uL30 from Methanoculleus marisnigri: a nanobody binder, edit by edit

The target was the large ribosomal subunit protein uL30 from Methanoculleus marisnigri, and the binder was a nanobody; residues are numbered sequentially along each chain.

Target sequence: MYAVVQVRGVVKTNHEIKDTLKMLRLHHVNHCVLVPDTPAYLGMIRKVKDFVAYGEVDKDTLATLLRTRGRLTGDEKLTDEYVRAHTPYADIDEFAAALCDGEMSFRDLVEIKPVLRLHPPRKGYKTIKRTFQQGGALGYYGPQINDLLYKMR

Starting binder, the first baseline: QVQLQESGGGLVQAGGSLRLSCAASERTSGVAAYGWFRQAPGREREFLAQIQTKDGAAYYAESVKDRTTISRDNAKNTVYLEMNNLNADDTGIYFCAAFELRGRPYPGVDTYWGQGTQVTVSS

Folding the sequences together gives this model.
């Protein structure tokens, strides 16, 4: 499962990029979505690679983000009791593991907001003019996306 | 789909105990957990307890954990709720639920409910 973080704003970008970000439900810098690693979603990420940071999120990082940033549709915090009341999982840690393993998706829980509104990263982003491989903030991070996400908890 | 039938409700005296049963239909292979919920008149449905089918681990709402036990008899496909030291706030309709995991291509959870059984706590 990929976490996808919007790093750049979309002012004066072409229609195709704006539509793809909208389909990913990314409307603001520092917003994060969780997507399956399917060819369709990977194709969408590639179209917007100059505007996002993405990589393989692990269960421990995801559990941390869900505890700090997880929201229900009424803007209430996601809780362990909500998870027990609506899923066969004991807590947010087990729920995060199930999401990472592909046993579950946010799409199936209508009351959980599909977008995580993250804090700006501690000490800011690296340059938004270069990819992660080039020492910047954009594109594919692999498992190192978890370091960025932790700074944004 | 799994079908659930609650029994054991009725009139109970304050300070007494509640013992409910939920009989599940024979088609339970996808059920990953069972739960007990209740609904007082004019209030939202409240989670009480969950039991997982793979290992029997039980989880409780904080408000009732000190006086509540959920258990399961695998041979009878029956889930039980025991609650002690009842008071008037425990009056309501008690529901059994089953959480069924969907397989691919669309993983997720389907929740199935029993019809409910009325519990009334008198002084």
């Amino acid at each position: 499962m990929y976490a996808v973080v919007q790093v750049r704003g979309v002012v004066k970008t072409n229609h195709e990029i704006k539509d793809t970000l909208k389909m990913l439900r990314l409307h603001h810098v520092n917003h994060c979505v969780l997507v399956p690693d399917t060819p369709a979603y990977l194709g969408m990420i590639r179209k917007v690679k100059d505007f996002v940071a993405y990589g393989e999120v692990d269960k421990d990082t995801l559990a941390t983000l869900l505890r700090t940033r997880g929201r229900l549709t009424g803007d209430e915090k996601l809780t362990d009791e909500y998870v027990r009341a609506h899923t066969p999982y004991a807590d947010i840690d087990e729920f995060a593991a199930a999401l990472c393993d592909g046993e579950m998706s946010f799409r199936d829980l209508v009351e959980i907001k599909p977008v995580l509104r993250l804090h700006p990263p501690r000490k800011g982003y690296k340059t938004i003019k270069r990819t992660f491989q080039q020492g910047g903030a954009l594109g594919y991070y692999g498992p190192q996306i978890n370091d960025l996400l932790y700074k944004m908890r | 789909q799994v079908q659930l039938q609650e029994s054991g409700g009725g009139l109970v005296q304050a300070g007494g105990s509640l013992r409910l049963s939920c009989a599940a239909s024979e088609r339970t292979s996808g059920v990953a957990a069972y739960g007990w919920f209740r609904q007082a008149p004019g209030r939202e449905r409240e989670f009480l307890a969950q039991i997982q089918t793979k290992d029997g681990a039980a989880y409780y709402a904080e408000s009732v954990k000190d006086r509540t036990t959920i258990s399961r008899d695998n041979a009878k496909n029956t889930v039980y709720l025991e609650m002690n030291n009842l008071n008037a706030d425990d009056t309501g309709i008690y529901f059994c639920a089953a959480f069924e995991l969907r397989g691919r291509p669309y993983p997720g959870v389907d929740t199935y409910w029993g019809q409910g059984t009325q519990v009334t706590v008198s002084s």

Every structure described here was modelled, and every verdict on binding came from a predicted interface score, not from an experiment.

The first mutant carried a single edit in CDR3, D110K, which replaced an acidic side chain with a longer basic one. In the baseline, the binder's D110 had no steady contact with the target. Once D110K was introduced, the binder was predicted to become a much weaker binder. The model no longer placed it reliably on uL30, so no new contacts could be read. The old contacts don't explain so large a drop, since D110 was not touching the target. The baseline stayed as it was.

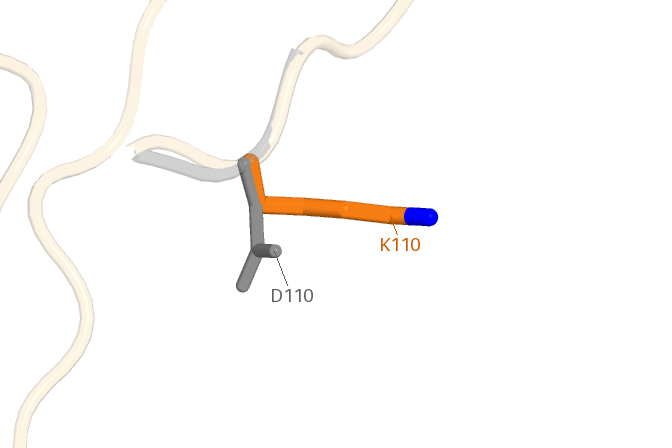
Close-up of D110K laid onto the earlier design's pose, with the old side chain in gray and the new one in orange; no target residue (blue) is close enough to be drawn. The close-ups each come from a single predicted structure, whose polar contacts are dashed; the description keeps to bonds found in a majority of the models.

The next edit was Y59S in CDR2. The binder's Y59 lay against the target's R84 and A90, so the edit exchanged a large aromatic ring for a small polar side chain. Applied to this binder, Y59S was predicted to be roughly neutral for binding the target. S59 still touched R84 but no longer reached A90. Elsewhere, the binder's Q52 gained an H-bond to the target's E94, while F47 lost its contact with E81. The new H-bond may have helped offset the smaller contact at position 59. The edit was not carried forward.

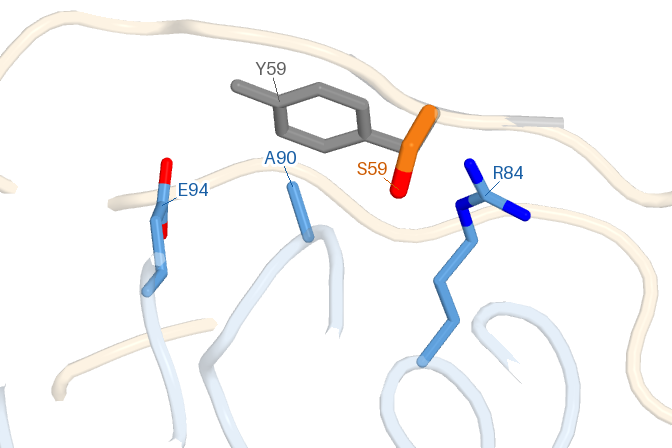
Close-up of Y59S, with the target's R84, A90 and E94 drawn.

Four edits came together in the next mutant: A33P in CDR1, and F99V, G108N and V109I in CDR3. The binder's A33 sat against the target's P88. F99 covered A85, H86, T87 and P88, V109 touched P88 and M104, and G108 made only marginal contact with E103, M104 and D108. With all four installed, the binder was predicted to prove a far inferior binder. Its position on the target could not be modelled with confidence. Loss of the broad aromatic surface of F99 is one plausible contributor, but the four effects can't be separated. The baseline was kept.

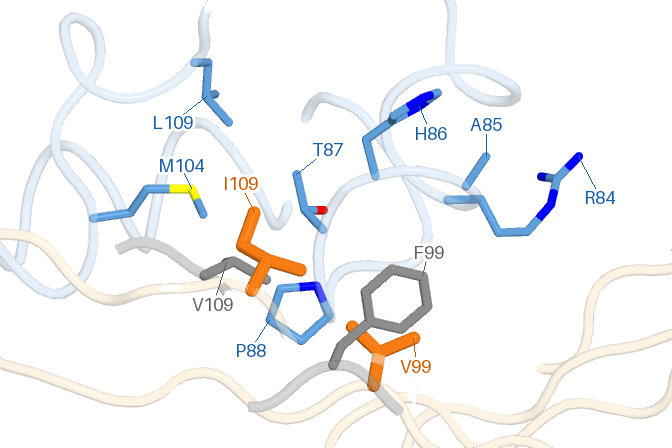
Close-up of V109I and F99V, with the target's R84, A85, H86, T87, P88, M104 and L109 drawn.

Another four-edit mutant combined A33D in CDR1 with F99M, R102Y and P107L in CDR3. A33 and F99 had the contacts just described. The binder's R102 formed a salt bridge with the target's D108, and P107 rested on G102 and E103. With these edits, the binder was predicted to bind the target much less tightly. Again there was no dependable placement to inspect. R102Y removed the positive charge that had paired with D108, which may have contributed, though nothing here isolates it. The baseline did not change.

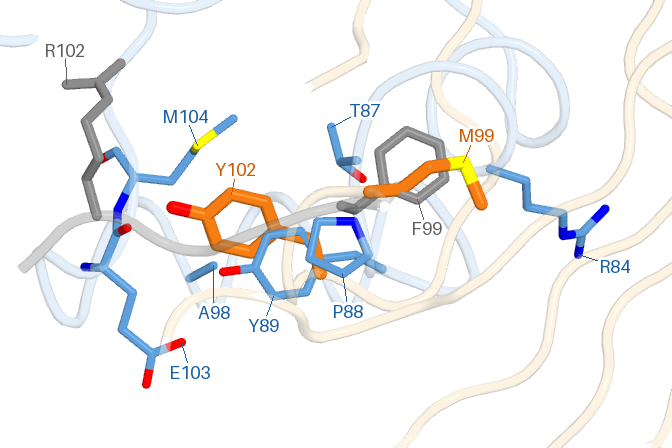
Close-up of F99M and R102Y laid onto the earlier design's pose, with the target's R84, T87, P88, Y89, A98, E103 and M104 drawn.

The following mutant held Q52N in CDR2 and L101F, P107R and V109M in CDR3. The binder's Q52 used its side chain to H-bond to the backbone of the target's P88, and L101 lay against the same proline. P107 touched G102 and E103, while V109 touched P88 and M104. Computed against the baseline, the combination came out strongly negative for predicted binding. The model gave no trustworthy docked arrangement. All four edits changed side-chain size at contact positions, so a disturbed fit is a reasonable inference, but no single edit can be blamed. None was carried forward.

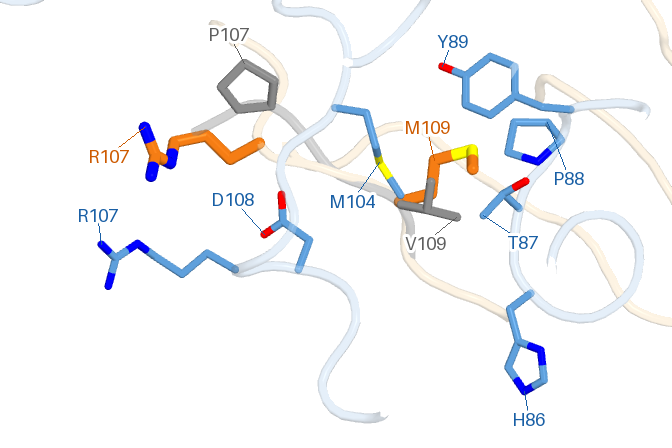
Close-up of V109M and P107R laid onto the earlier design's pose, with the target's H86, T87, P88, Y89, M104, R107 and D108 drawn.

F99L then tested position 99 alone. In CDR3, the binder's F99 spanned the target's A85, H86, T87 and P88; leucine is also hydrophobic, but smaller and not aromatic. Engineered into the baseline, F99L was predicted to loosen binding to the target, a plain loss rather than a drastic one. L99 kept T87 and P88 but gave up A85 and H86. P107 gained contact with M104, and F47 lost E81. The likely reason is that leucine offered less surface than the phenylalanine ring. F99 was retained.

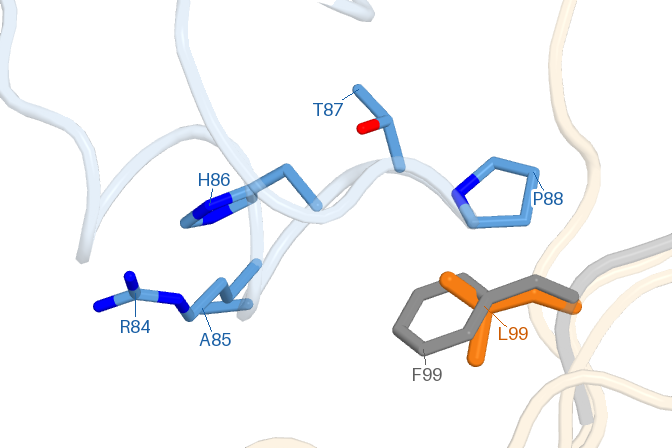
Close-up of F99L, with the target's R84, A85, H86, T87 and P88 drawn.

P107V was another single edit in CDR3. The binder's P107 sat on the target's G102 and E103, and the edit replaced a rigid proline with a branched, more flexible residue. Once P107V was introduced, the binder was predicted to become a much weaker binder. V107 now met D108, and neighboring Y106 gained contacts with E103 and M104 plus a backbone-to-backbone H-bond with S105. Against those gains, R102 lost its salt bridge with D108, Y59 lost R84 and F47 lost E81. The lost charge pairing may have outweighed the new contacts. The baseline stayed in place.

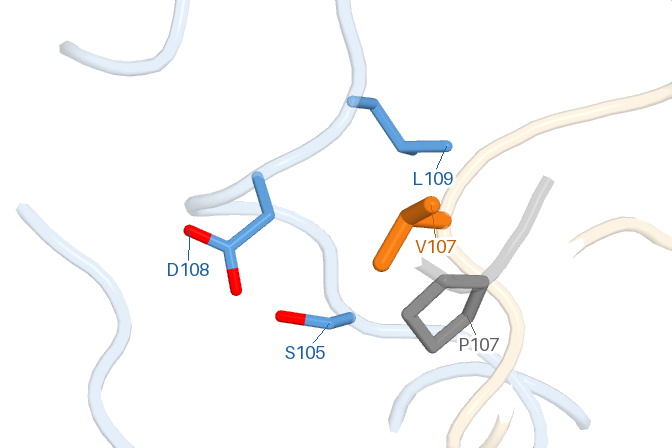
Close-up of P107V, with the old binder laid onto the new pose and the target's S105, D108 and L109 drawn.

The next mutant paired D55N in CDR2 with Y106N in CDR3. Neither D55 nor Y106 had a steady contact with the target in the baseline. The first edit removed a negative charge, and the second replaced a large aromatic side chain with a small polar one. Applied to this binder, the pair was predicted to be beneficial for binding the target. Neither new asparagine gained a steady target contact, so the contacts don't explain the improvement, and the two edits can't be ranked against each other. Both were carried forward into a new baseline.

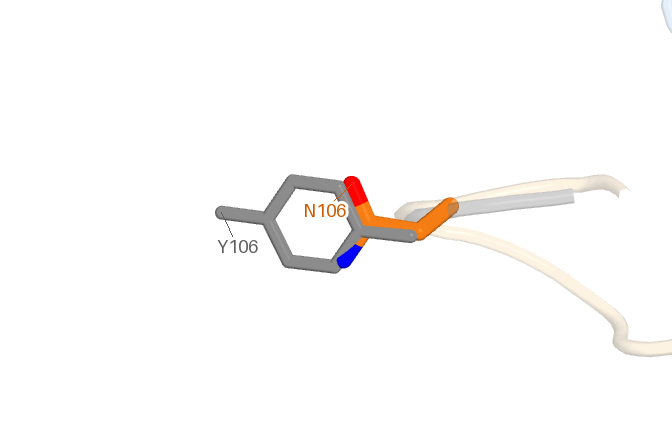
Close-up of Y106N; no target residue is close enough to be drawn.

On that baseline, Y59A was made alone. The binder's Y59, in CDR2, again lay against the target's R84 and A90, and the edit cut the side chain back to a single methyl group. With Y59A installed, the binder was predicted to prove a far inferior binder. The model could not settle on a reliable pose. Loss of the tyrosine's contact surface is a possible reason. Y59 stayed.

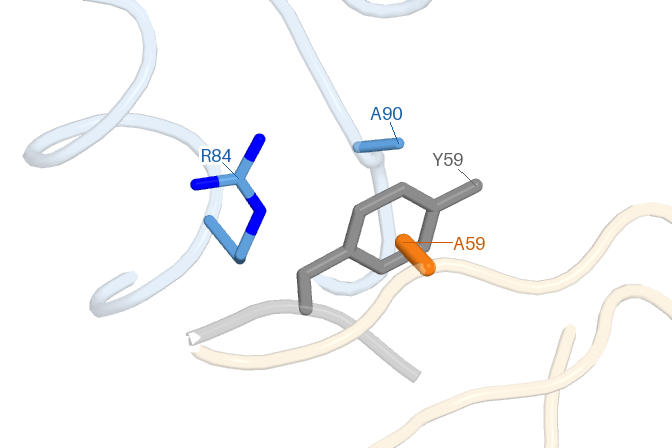
Close-up of Y59A, with the target's R84 and A90 drawn.

Y59A returned in the next mutant, this time with S29E in CDR1, Q52R in CDR2 and P105S in CDR3. Q52 still H-bonded through its side chain to the backbone of the target's P88, and Y59 still touched R84 and A90; S29 and P105 had no steady target contact. With these four edits, the binder was predicted to bind the target more tightly. R52 kept the H-bond to the backbone of P88 and added a salt bridge with E94, while A59 still reached R84 and A90. Some contacts disappeared: F47 with E81, P107 with E103, and V109 with P88. The opposite charges of R52 and E94 offer a likely reason, though the edits were not separated. All four joined the baseline.

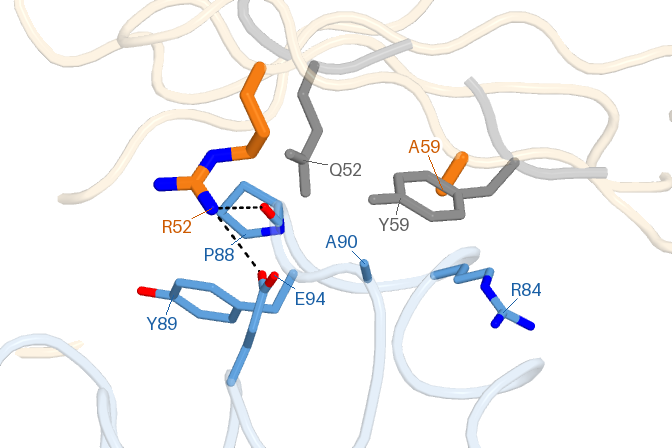
Close-up of Q52R and Y59A, with the target's R84, P88, Y89, A90 and E94 drawn.

The following mutant combined A32L in CDR1, R52K in CDR2, and L101E and N106V in CDR3. The binder's A32 and L101 both rested on the target's P88. R52 had the H-bond and salt bridge just described, and N106 now H-bonded to R107. Computed against the baseline, the set came out strongly negative for predicted binding. No pose could be trusted. L101E put a charge where a hydrophobic side chain had met a proline, a plausible but unisolated cause. The baseline was unchanged.

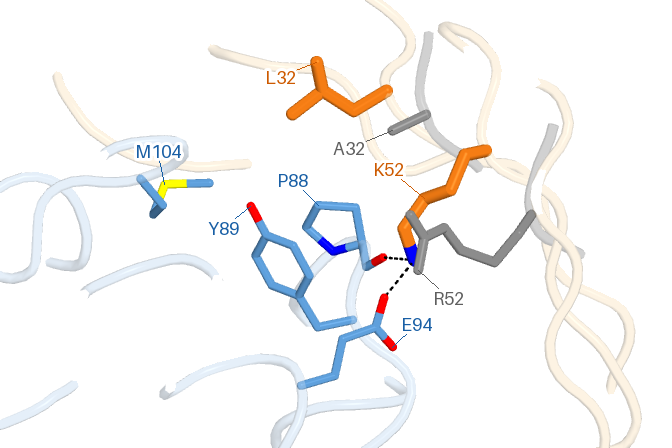
Close-up of R52K and A32L, with the target's P88, Y89, E94 and M104 drawn.

Next came A32T in CDR1, R52I in CDR2, and L101I and R104N in CDR3. A32, R52 and L101 had the same contacts as before, and the side chain of the binder's R104 H-bonded to the backbone of the target's D101. Engineered into the baseline, this combination was predicted to loosen binding to the target severely. The model offered no secure placement. R52I removed the charge that had paired with E94, which may have mattered, but three other edits came with it. None was kept.

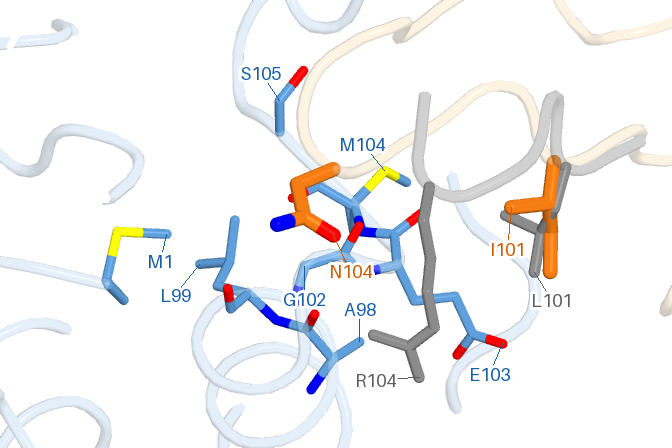
Close-up of L101I and R104N laid onto the earlier design's pose, with the target's M1, A98, L99, G102, E103, M104 and S105 drawn.

R52F examined position 52 by itself. The binder's R52, in CDR2, H-bonded to the backbone of the target's P88 and formed a salt bridge with E94; phenylalanine is bulky and hydrophobic, with no charge. Once R52F was introduced, the binder was predicted to become a much weaker binder. Its docked position was no longer well defined. Phenylalanine's side chain can make neither the H-bond nor the salt bridge, which probably accounts for at least part of the loss. R52 remained.

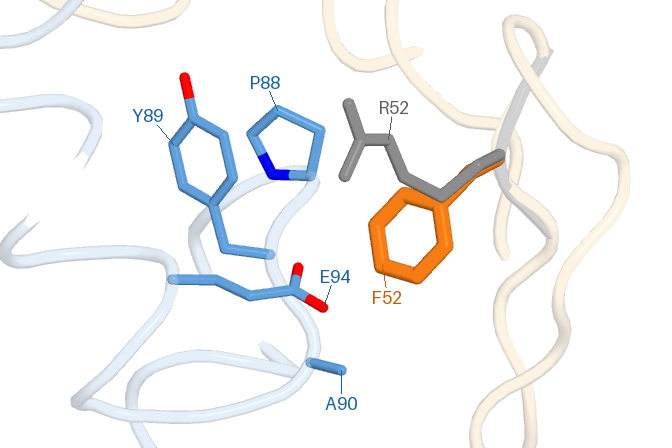
Close-up of R52F laid onto the earlier design's pose, with the target's P88, Y89, A90 and E94 drawn.

The next mutant joined A32W in CDR1 to R104K in CDR3. A32 sat against the target's P88, and the side chain of R104 H-bonded to the backbone of D101. Applied to this binder, the two edits together were predicted to be highly detrimental to binding the target. No reliable pose emerged. Tryptophan is far larger than alanine and may not have fitted beside P88, but R104K could also have contributed. The baseline held.

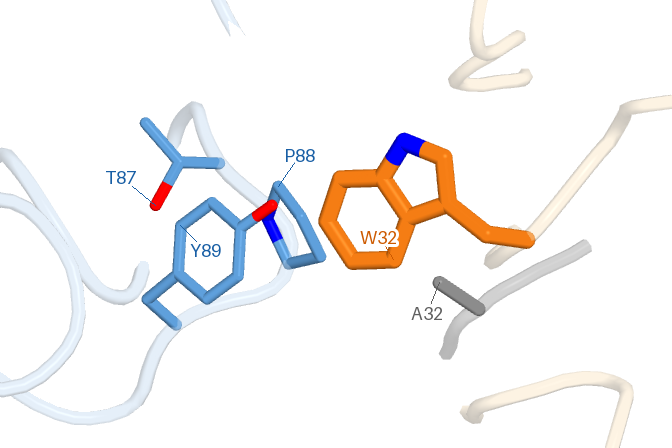
Close-up of A32W, with the target's T87, P88 and Y89 drawn.

D110K was then made again, on the current baseline. In this context the binder's D110, in CDR3, lay close to the target's D108, placing two negative charges near each other. With D110K installed, the binder was predicted to prove a superior binder. K110 made no steady target contact itself, but R102 gained contact with R107, and R104 added a salt bridge with D101. Relief of the repulsion between D110 and D108 is the likely reason. The edit was carried forward.

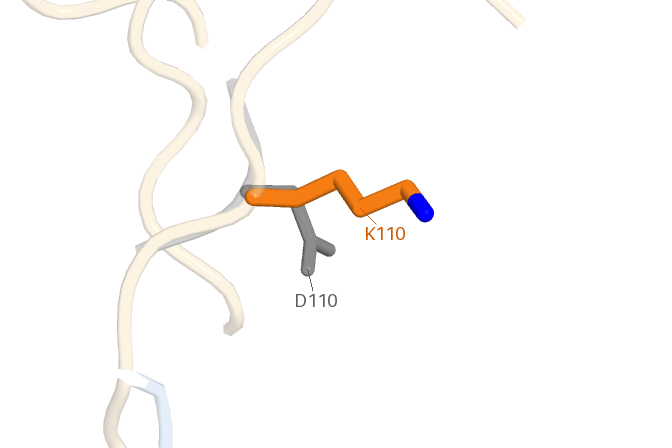
Close-up of D110K on the later baseline; no target residue is close enough to be drawn.

This last mutant was the overall best, predicted to bind far better than the starting design, with a confidently modelled interface. It carried S29E, Q52R, D55N, Y59A, P105S, Y106N and D110K.

Final binder: QVQLQESGGGLVQAGGSLRLSCAASERTEGVAAYGWFRQAPGREREFLAQIRTKNGAAAYAESVKDRTTISRDNAKNTVYLEMNNLNADDTGIYFCAAFELRGRSNPGVKTYWGQGTQVTVSS

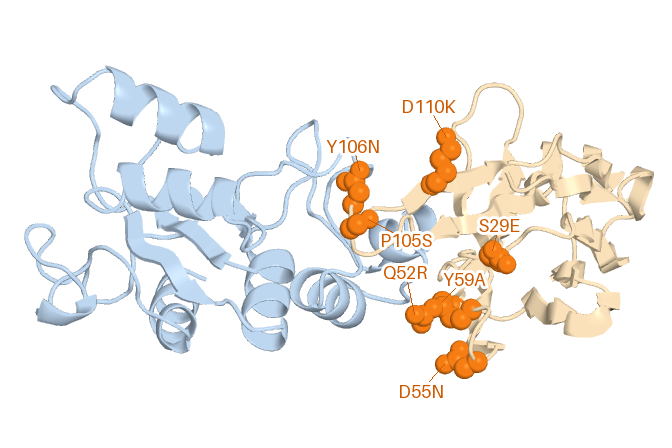
The whole final complex, with the target in pale blue, the binder in pale orange, and the side chains that differ from the start as orange spheres.

What the predictions favored on this target was a compact, mostly hydrophobic surface around P88, bordered by well-placed positive charges. F99 was the clearest case: leucine alone was worse, and valine and methionine appeared only in failed combinations, so a full aromatic ring is the safest choice. A32, A33 and L101 also met P88. Every replacement tried there failed, but always alongside other edits, so keeping small residues at 32 and 33 and leucine at 101 is sensible rather than proven. Q50, never edited, H-bonded through its side chain to the backbone of R84 and T87.

Position 52 favored a side chain that could H-bond to the backbone of P88. Glutamine served, and arginine could also pair with E94; phenylalanine alone was strongly disfavored. In CDR3, R102 faced D108 and R104 faced D101, so positive charge looks suitable at both, although their replacements were never tested alone. P107 is best left as proline, since valine alone cost a great deal. V109 met M104 and L109 in the final model, and its replacements failed only in company.

Two positions depended on context. Y59 could become serine with little change, while alanine failed alone yet was accepted within a successful group. D110K failed on the starting design and helped on the later one, so an edit that fails once may deserve another try after its surroundings change. The things to avoid are negative charge near D108, loss of the aromatic ring at 99, and a bulky hydrophobic residue at 52.